# Designing a minibinder against an actinomycete metal-binding protein

The target, a metal-binding protein from Actinomycetota or one domain of it: MRPIDVRDLLEHPGSSKTVRVEEPVPGLSTELVEVPQDAPLEGDLTLESVIEGIYVTGAVSGRMALRCARCLKDFERDFDVRMQEMFVREPGPEDDYILESDLQLDPEPMVRDAVVLDMPFSPLCTPECLGLCERCGGDRNLGECTCTERVDPRWAGLEGFTEEP

The starting binder: DEELDRLERIVRRLLRQYRIAKILAKQKGMSDEEIDMVLFKYMYELFEELRLDDEKIEIIREMYYSGFDVDRDLFEEFFESFLQ

The predicted pose of the binder on its target:
Amino acid sequence: MRPIDVRDLLEHPGSSKTVRVEEPVPGLSTELVEVPQDAPLEGDLTLESVIEGIYVTGAVSGRMALRCARCLKDFERDFDVRMQEMFVREPGPEDDYILESDLQLDPEPMVRDAVVLDMPFSPLCTPECLGLCERCGGDRNLGECTCTERVDPRWAGLEGFTEEP
Amino acid sequence: DEELDRLERIVRRLLRQYRIAKILAKQKGMSDEEIDMVLFKYMYELFEELRLDDEKIEIIREMYYSGFDVDRDLFEEFFESFLQ
């Protein structure tokens, strides 16, 4: 993403401006979720000059590719991610976003963090997904499981059953 | 490992949002109650979007209490109401 010149905001405390985002951001992935690197994010960021630095609010939207955590089917979803963060001039040890000395604000780390940290940990293709059978790997949503019962012979005579839902 | 790193980053985000809320409150004259409500709404929406199960929420709770000097009363109330 292009850095944003904020000298005008810093010279006028309390002023604000809005900047359009229409470009791809690299590194938008987890193990099961990815925003394709050639897919642009779209949205608006509002930058406000405050005593501590620049307060940034806004939202970006895009499309992500996901893999279902239960059945491993690939699917896609639209997403919207909201952000509110402070870019500080004098960072402390817990500050993640820093206003650079050349008065250029780089929004890319903030946008990347917001998108990646809001990605689902266990995406599901549908809330009712039954997943794959742990023994045969068949998709239980499609009736592809060939297993009929537990195969551990130590339990064959005890008849411990898993209850139906 | 990668999952624990992500959970830690979520906790860091919560701490940043708390600090930001306090900064804006001073500048806008918000009451402590109004600040708490803004933070609770943000945290609730975030946990809903992440689809966290109770195990991950408990891990975040443990990280919060073991590694961070934050308002325990505020976060305890949130975790109890969310984990019901």
């Amino acid at each position: 993403m292009r850095p944003i010149d904020v000298r005008d905001l810093l010279e006028h405390p309390g002023s604000s401006k809005t900047v359009r985002v229409e470009e791809p951001v690299p590194g938008l992935s987890t193990e099961l979720v990815e925003v394709p690197q050639d897919a642009p994010l779209e949205g608006d960021l509002t930058l406000e000059s405050v005593i501590e630095g620049i307060y940034v609010t806004g939202a970006v939207s895009g499309r992500m590719a996901l893999r279902c955590a239960r059945c491993l089917k690939d699917f896609e979803r639209d997403f919207d991610v909201r952000m509110q963060e402070m870019f500080v001039r004098e960072p402390g040890p817990e500050d993640d976003y820093i206003l650079e000395s050349d008065l250029q604000l780089d929004p890319e780390p903030m946008v990347r963090d917001a998108v990646v940290l809001d990605m689902p940990f266990s995406p599901l293709c549908t809330p009712e997904c039954l997943g794959l059978c742990e023994r045969c790997g068949g998709d239980r949503n499609l009736g592809e499981c060939t297993c009929t019962e537990r195969v551990d012979p130590r339990w064959a005579g005890l008849e411990g059953f898993t209850e139906e839902p | 490992d990668e999952e624990l790193d992500r959970l830690e980053r979520i906790v860091r985000r919560l701490l940043r949002q708390y600090r930001i809320a306090k900064i804006l409150a001073k500048q806008k004259g918000m009451s402590d109650e109004e600040i708490d409500m803004v933070l609770f709404k943000y945290m609730y929406e975030l946990f809903e979007e992440l689809r966290l199960d109770d195990e991950k929420i408990e891990i975040i709770r443990e990280m919060y209490y073991s590694g961070f000097d934050v308002d325990r009363d505020l976060f305890e109330e949130f975790f109890e109401s969310f984990l019901q």

The target's site combines a helical stretch including Leu117 and Asp118, a loop bearing Phe121, strands carrying Tyr55, Gln84, Glu85 and Tyr97, and an acidic loop from Glu94 to Asp96. All structures and binding effects here are computed, not measured.

Replacements are always in the binder, and the starting sequence is the first working design.

## Variant 1

Q: In helix 1, Arg6 meets the target's Val116, Met119 and Phe121, Arg9 its Leu117, and Arg12 its Asp96. What does Arg6→Phe + Arg9→Gly + Arg12→Met do?

A: The set is predicted to be very harmful, and no reliable complex emerges. Removing three positive charges facing an acidic surface may be responsible.

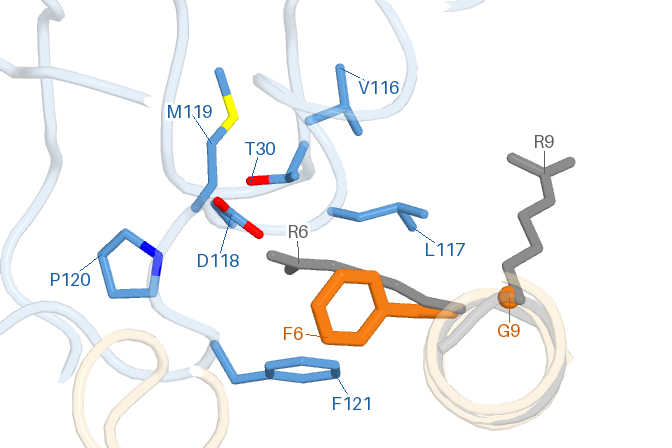
Arg6→Phe and Arg9→Gly overlaid on the earlier pose near the target's Leu117 and Phe121, with old side chains gray, new ones orange and target residues blue. Each close-up shows one of several predicted models, with close polar atoms joined by dashes; the text follows the consensus of the predictions, so the two can differ.

## Variant 2

Q: Arg16 forms salt bridges with the target's Glu85 and Asp96, while Ile20 rests against its Tyr55, Glu85 and Met86. How does Arg16→Asn + Ile20→Leu fare?

A: It is far less likely to bind, by the model. Its placement is uncertain, perhaps because short, neutral asparagine cannot keep those salt bridges.

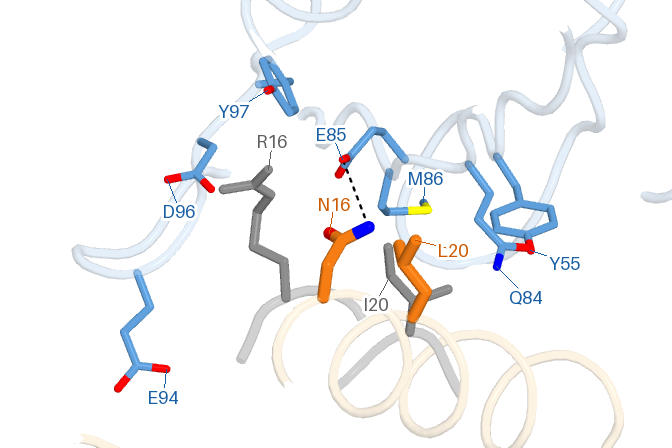
Arg16→Asn and Ile20→Leu near the target's Tyr55, Glu85 and Asp96.

## Variant 3

Q: Arg6 hydrogen-bonds to the target's backbone beside Phe121, Leu46 in helix 2 grazes its Asp118, and Gly67 in helix 3 has no steady partner. What follows from Arg6→Leu + Leu46→Tyr + Gly67→Arg?

A: The combination is predicted to be very helpful and becomes the working design. Leu6 keeps only the Phe121 contact, Tyr46 lies against the target's Leu117 and hydrogen-bonds to its backbone, and Arg67 brushes its Glu94. Elsewhere, Arg9 pairs with the target's Asp113. Leucine plausibly suits the aromatic ring and tyrosine adds an anchor, but their contributions cannot be separated.

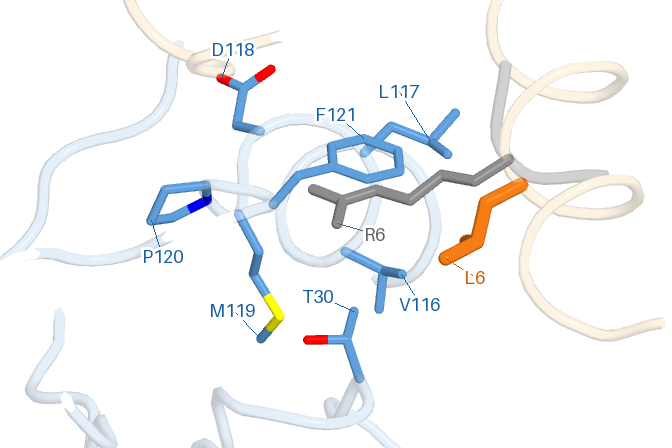
Arg6→Leu beside the target's Met119 and Phe121.

## Variant 4

Q: Ile23 touches the target's Glu52 and Met86, Lys56 touches its Phe121, and Gln27 lacks a steady contact. What about Ile23→Arg + Gln27→Asp + Lys56→Gly?

A: By the model, binding is much less likely, with no dependable arrangement. Lost nonpolar contact or a glycine loosening helix 3 could contribute.

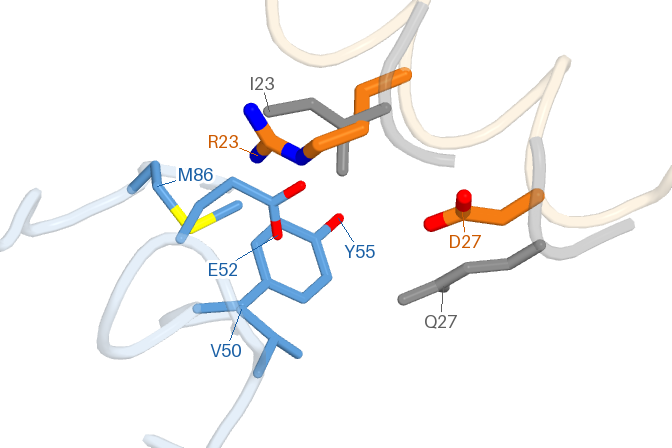
Ile23→Arg and Gln27→Asp overlaid on the earlier pose near the target's Glu52 and Met86.

## Variant 5

Q: Leu15 and Glu49 skim the target's Glu94 and Pro120 respectively, and Arg16 bridges its Glu85 and Asp96. What is the effect of Leu15→Tyr + Arg16→Glu + Glu49→Met?

A: The predicted harm is large, and the binder finds no clear position. Glu16 would face two acids, making repulsion a likely cause.

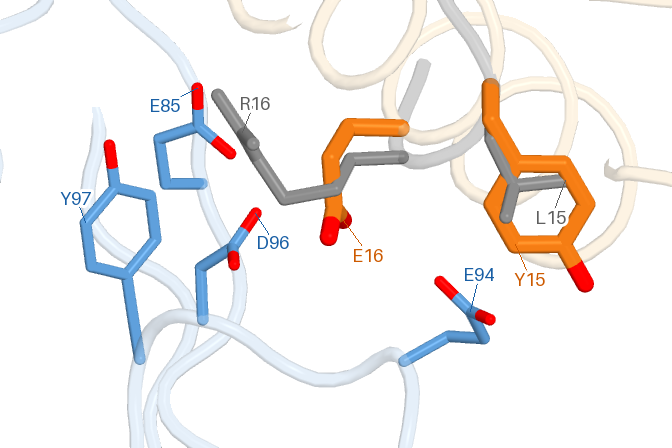
Leu15→Tyr and Arg16→Glu overlaid on the earlier pose near the target's Glu85, Glu94 and Asp96.

## Variant 6

Q: Arg12 pairs with the target's Glu94 and Asp96, Tyr46 holds its Leu117, and Leu50 sits against its Asp118 and Phe121. How does Arg12→Gln + Tyr46→Trp + Leu50→Trp compare?

A: This variant is far less likely to bind, by the model, and its pose is unresolved. Glutamine gives up the charge, and two tryptophans may crowd the interface.

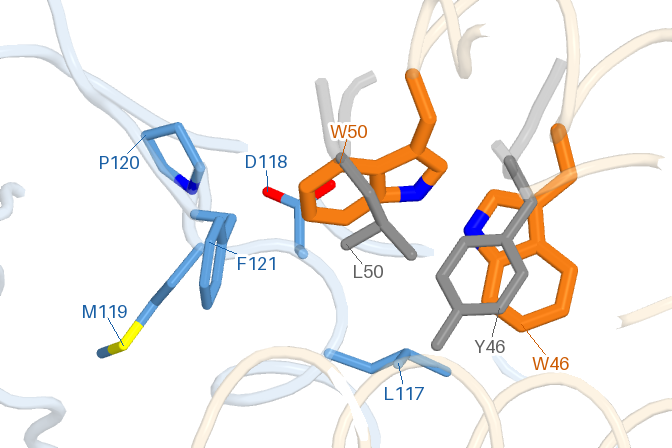
Tyr46→Trp and Leu50→Trp near the target's Leu117 through Phe121.

## Variant 7

Q: Arg13 contacts the target's Ala114 backbone, Leu117 and Asp118, whereas Asp54 has no steady partner. What does Arg13→Met + Asp54→Lys do?

A: The pair is predicted to be harmful. Met13 still meets Leu117 but loses the hydrogen bond and the Asp118 salt bridge, while Lys54 finds no partner. Position 13 seems to need arginine's charged tip as well as its nonpolar stem.

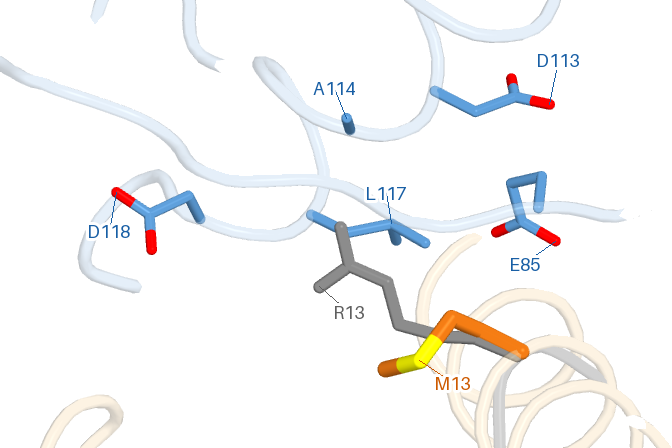
Arg13→Met near the target's Ala114, Leu117 and Asp118.

## Variant 8

Q: Arg9 engages the target's Asp113 and Leu117, and Lys56 leans on its Phe121. What comes of Arg9→Gly + Lys56→Gln?

A: The change is predicted to be harmless, without real gain, so the working design stays. Both new residues make only faint contact, while the binder's Glu2 picks up the target's Thr30 and Glu31. Either the old contacts are dispensable or the new ones compensate.

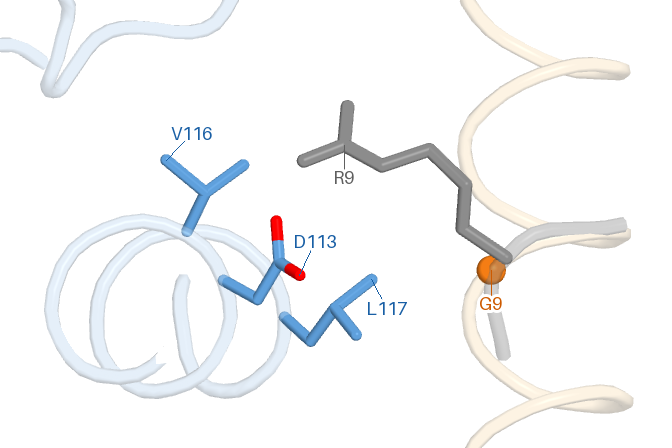
Arg9→Gly near the target's Asp113 and Leu117.

## Variant 9

Q: Ile10 touches the target's Phe121, Gln17 hydrogen-bonds to its Gln84, and Glu49 grazes its Pro120. How does Ile10→Val + Gln17→Phe + Glu49→Ile fare?

A: The model makes binding far less likely and settles on no trustworthy pose. Phenylalanine cannot supply glutamine's hydrogen bonds, and valine may fall short of Phe121.

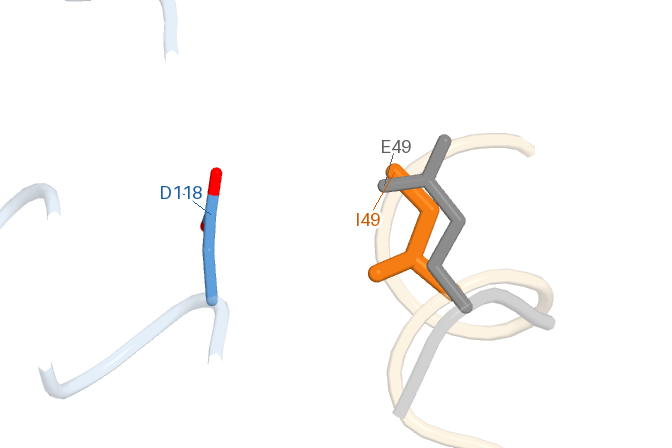
Glu49→Ile overlaid on the earlier pose near the target's Asp118.

## Variant 10

Q: Leu7 and Lys56 both meet the target's Phe121, and Leu15 brushes its Glu94. What about Leu7→Arg + Leu15→Thr + Lys56→Tyr?

A: These replacements are predicted to be very harmful. Thr15 still brushes Glu94, but Arg7 and Tyr56 have no steady target contact, and Ile10 also loses Phe121. The nonpolar cluster around that ring appears to come apart.

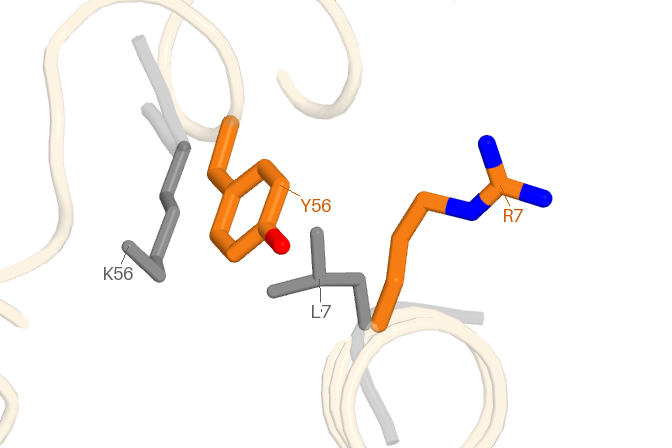
Leu7→Arg and Lys56→Tyr, with the old binder overlaid on the new pose and no target residue close enough to draw.

## Variant 11

Q: Leu6 and Ile10 flank the target's Phe121, while Arg16 holds its Glu85, Asp96 and Tyr97. What follows from Leu6→Phe + Ile10→Val + Arg16→His?

A: Binding becomes much less likely, by the model, with no reliable placement. Histidine, shorter and mostly neutral, probably replaces arginine poorly, though reshaping the Phe121 cluster may matter too.

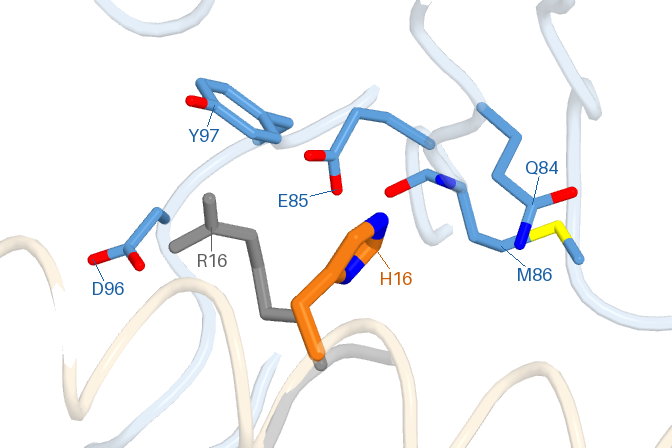
Arg16→His overlaid on the earlier pose near the target's Glu85, Asp96 and Tyr97.

## Variant 12

Q: Leu6 and Leu50 both touch the target's Phe121, and Leu50 also shares a backbone hydrogen bond with it. What does Leu6→Arg + Leu50→Asn do?

A: It is predicted to be strongly harmful. Arg6 retains Phe121 and hydrogen-bonds to the target's Met119 backbone, but Asn50 merely skims Met119, and Arg13 loses its salt bridge. Position 50 probably needs a nonpolar side chain, although undoing Leu6 may share the blame.

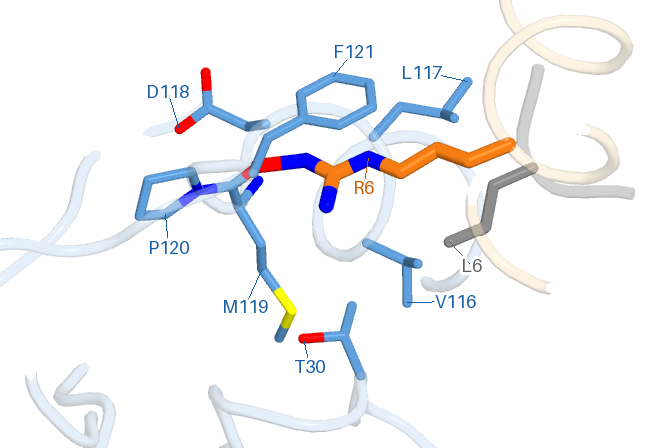
Leu6→Arg beside the target's Met119 and Phe121.

## Variant 13

Q: Leu7 rests on the target's Phe121, and Ile23 on its Glu52 and Met86. How does Leu7→Glu + Ile23→Tyr compare?

A: By the model, it is far less likely to bind, and no convincing complex forms. Charge at position 7 may again disrupt the nonpolar cluster, or tyrosine may be too bulky.

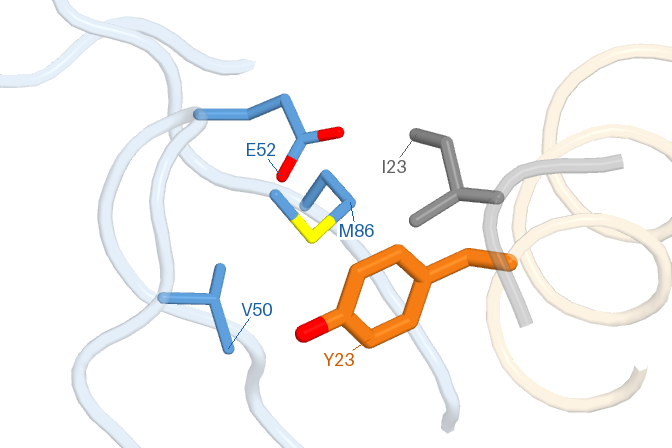
Ile23→Tyr near the target's Glu52 and Met86.

## Variant 14

Q: Leu6 meets the target's Phe121, Arg16 its Glu85 and Asp96, and Tyr46 its Leu117. What is the effect of Leu6→Ile + Arg16→Ile + Tyr46→Lys?

A: The set is predicted to be very harmful, leaving the pose uncertain. Isoleucine cannot pair with acids, and lysine lacks tyrosine's ring, so two anchors are probably weakened.

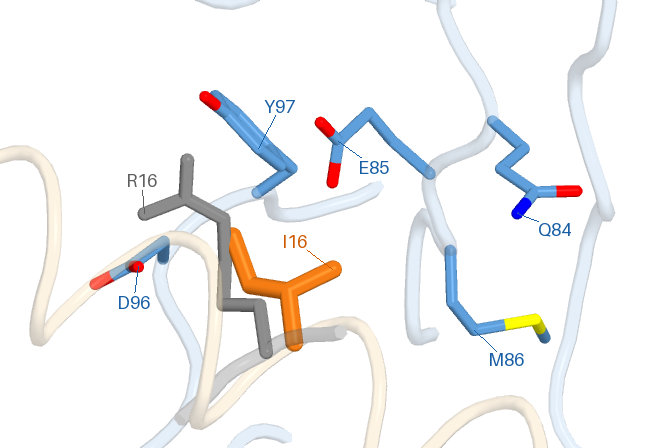
Arg16→Ile near the target's Glu85, Asp96 and Tyr97.

## Variant 15

Q: Arg16 bridges the target's Glu85 and Asp96, and Tyr46 hydrogen-bonds to its Leu117 backbone. What comes of Arg16→Asn + Tyr46→Ile?

A: The variant is much less likely to bind, by the model, and cannot be placed reliably. Losing both the charge and the hydroxyl is a plausible reason.

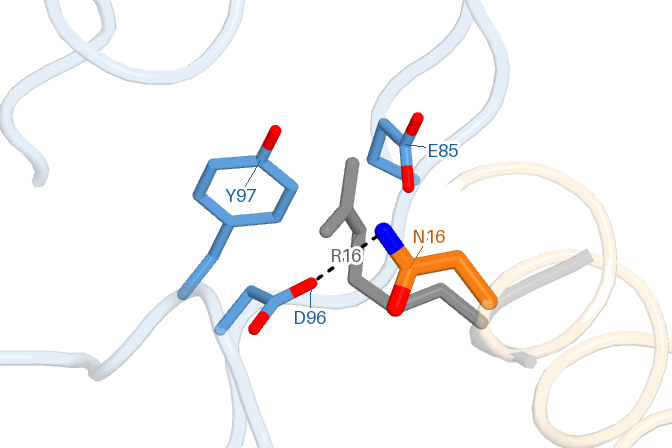
Arg16→Asn near the target's Glu85, Asp96 and Tyr97.

## Variant 16

Q: In helix 2, Glu34 has no steady target contact, and Glu49 grazes the target's Pro120. How does Glu34→Asp + Glu49→Arg fare?

A: The pair is predicted to be helpful and is carried forward. Arg49 forms a salt bridge with the target's Asp118, which Tyr46 now also touches, while Asp34 stays out of contact. The charge reversal is the likelier cause, though it is not tested alone.

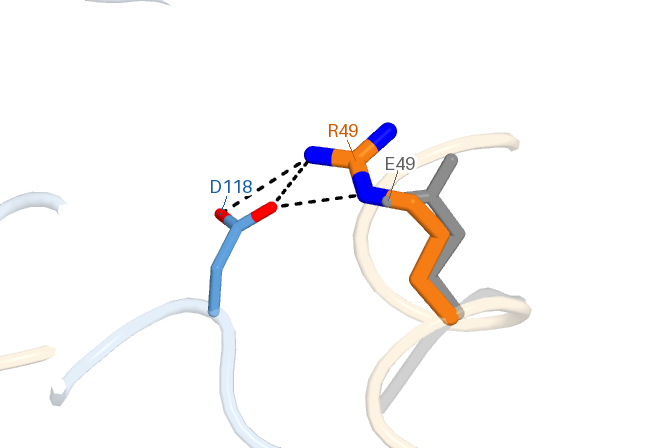
Glu49→Arg beside the target's Asp118.

## What this target wants

Variant 16 is the best design, far more likely to bind than the start, by the model. It carries Arg6→Leu + Glu34→Asp + Leu46→Tyr + Glu49→Arg + Gly67→Arg.

Its sequence: DEELDLLERIVRRLLRQYRIAKILAKQKGMSDEDIDMVLFKYMYEYFERLRLDDEKIEIIREMYYSRFDVDRDLFEEFFESFLQ

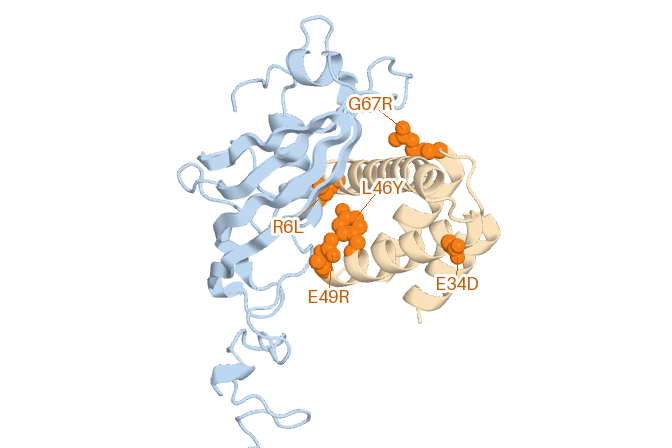
The whole final complex, with the target pale blue, the binder pale orange and side chains that differ from the start as orange spheres.

The predictions favor aliphatic side chains at binder positions 6, 7, 10 and 50 around the target's Phe121, and tyrosine at 46 against its Leu117. They favor arginines facing its acids: Arg12 and Arg67 at Glu94, Arg16 at Glu85 and Asp96, and Arg13 and Arg49 at Asp118. Gln17 hydrogen-bonds to the target's Gln84, while Ile20 and Leu24 cover its Tyr55. Arg9 and Lys56 appear more forgiving.

Because replacements come in groups, each preference is an inference. The predictions argue against removing the arginines at 12, 13 or 16, putting charge at 7, placing polar or very bulky residues at 50, and giving up Tyr46 or Ile23.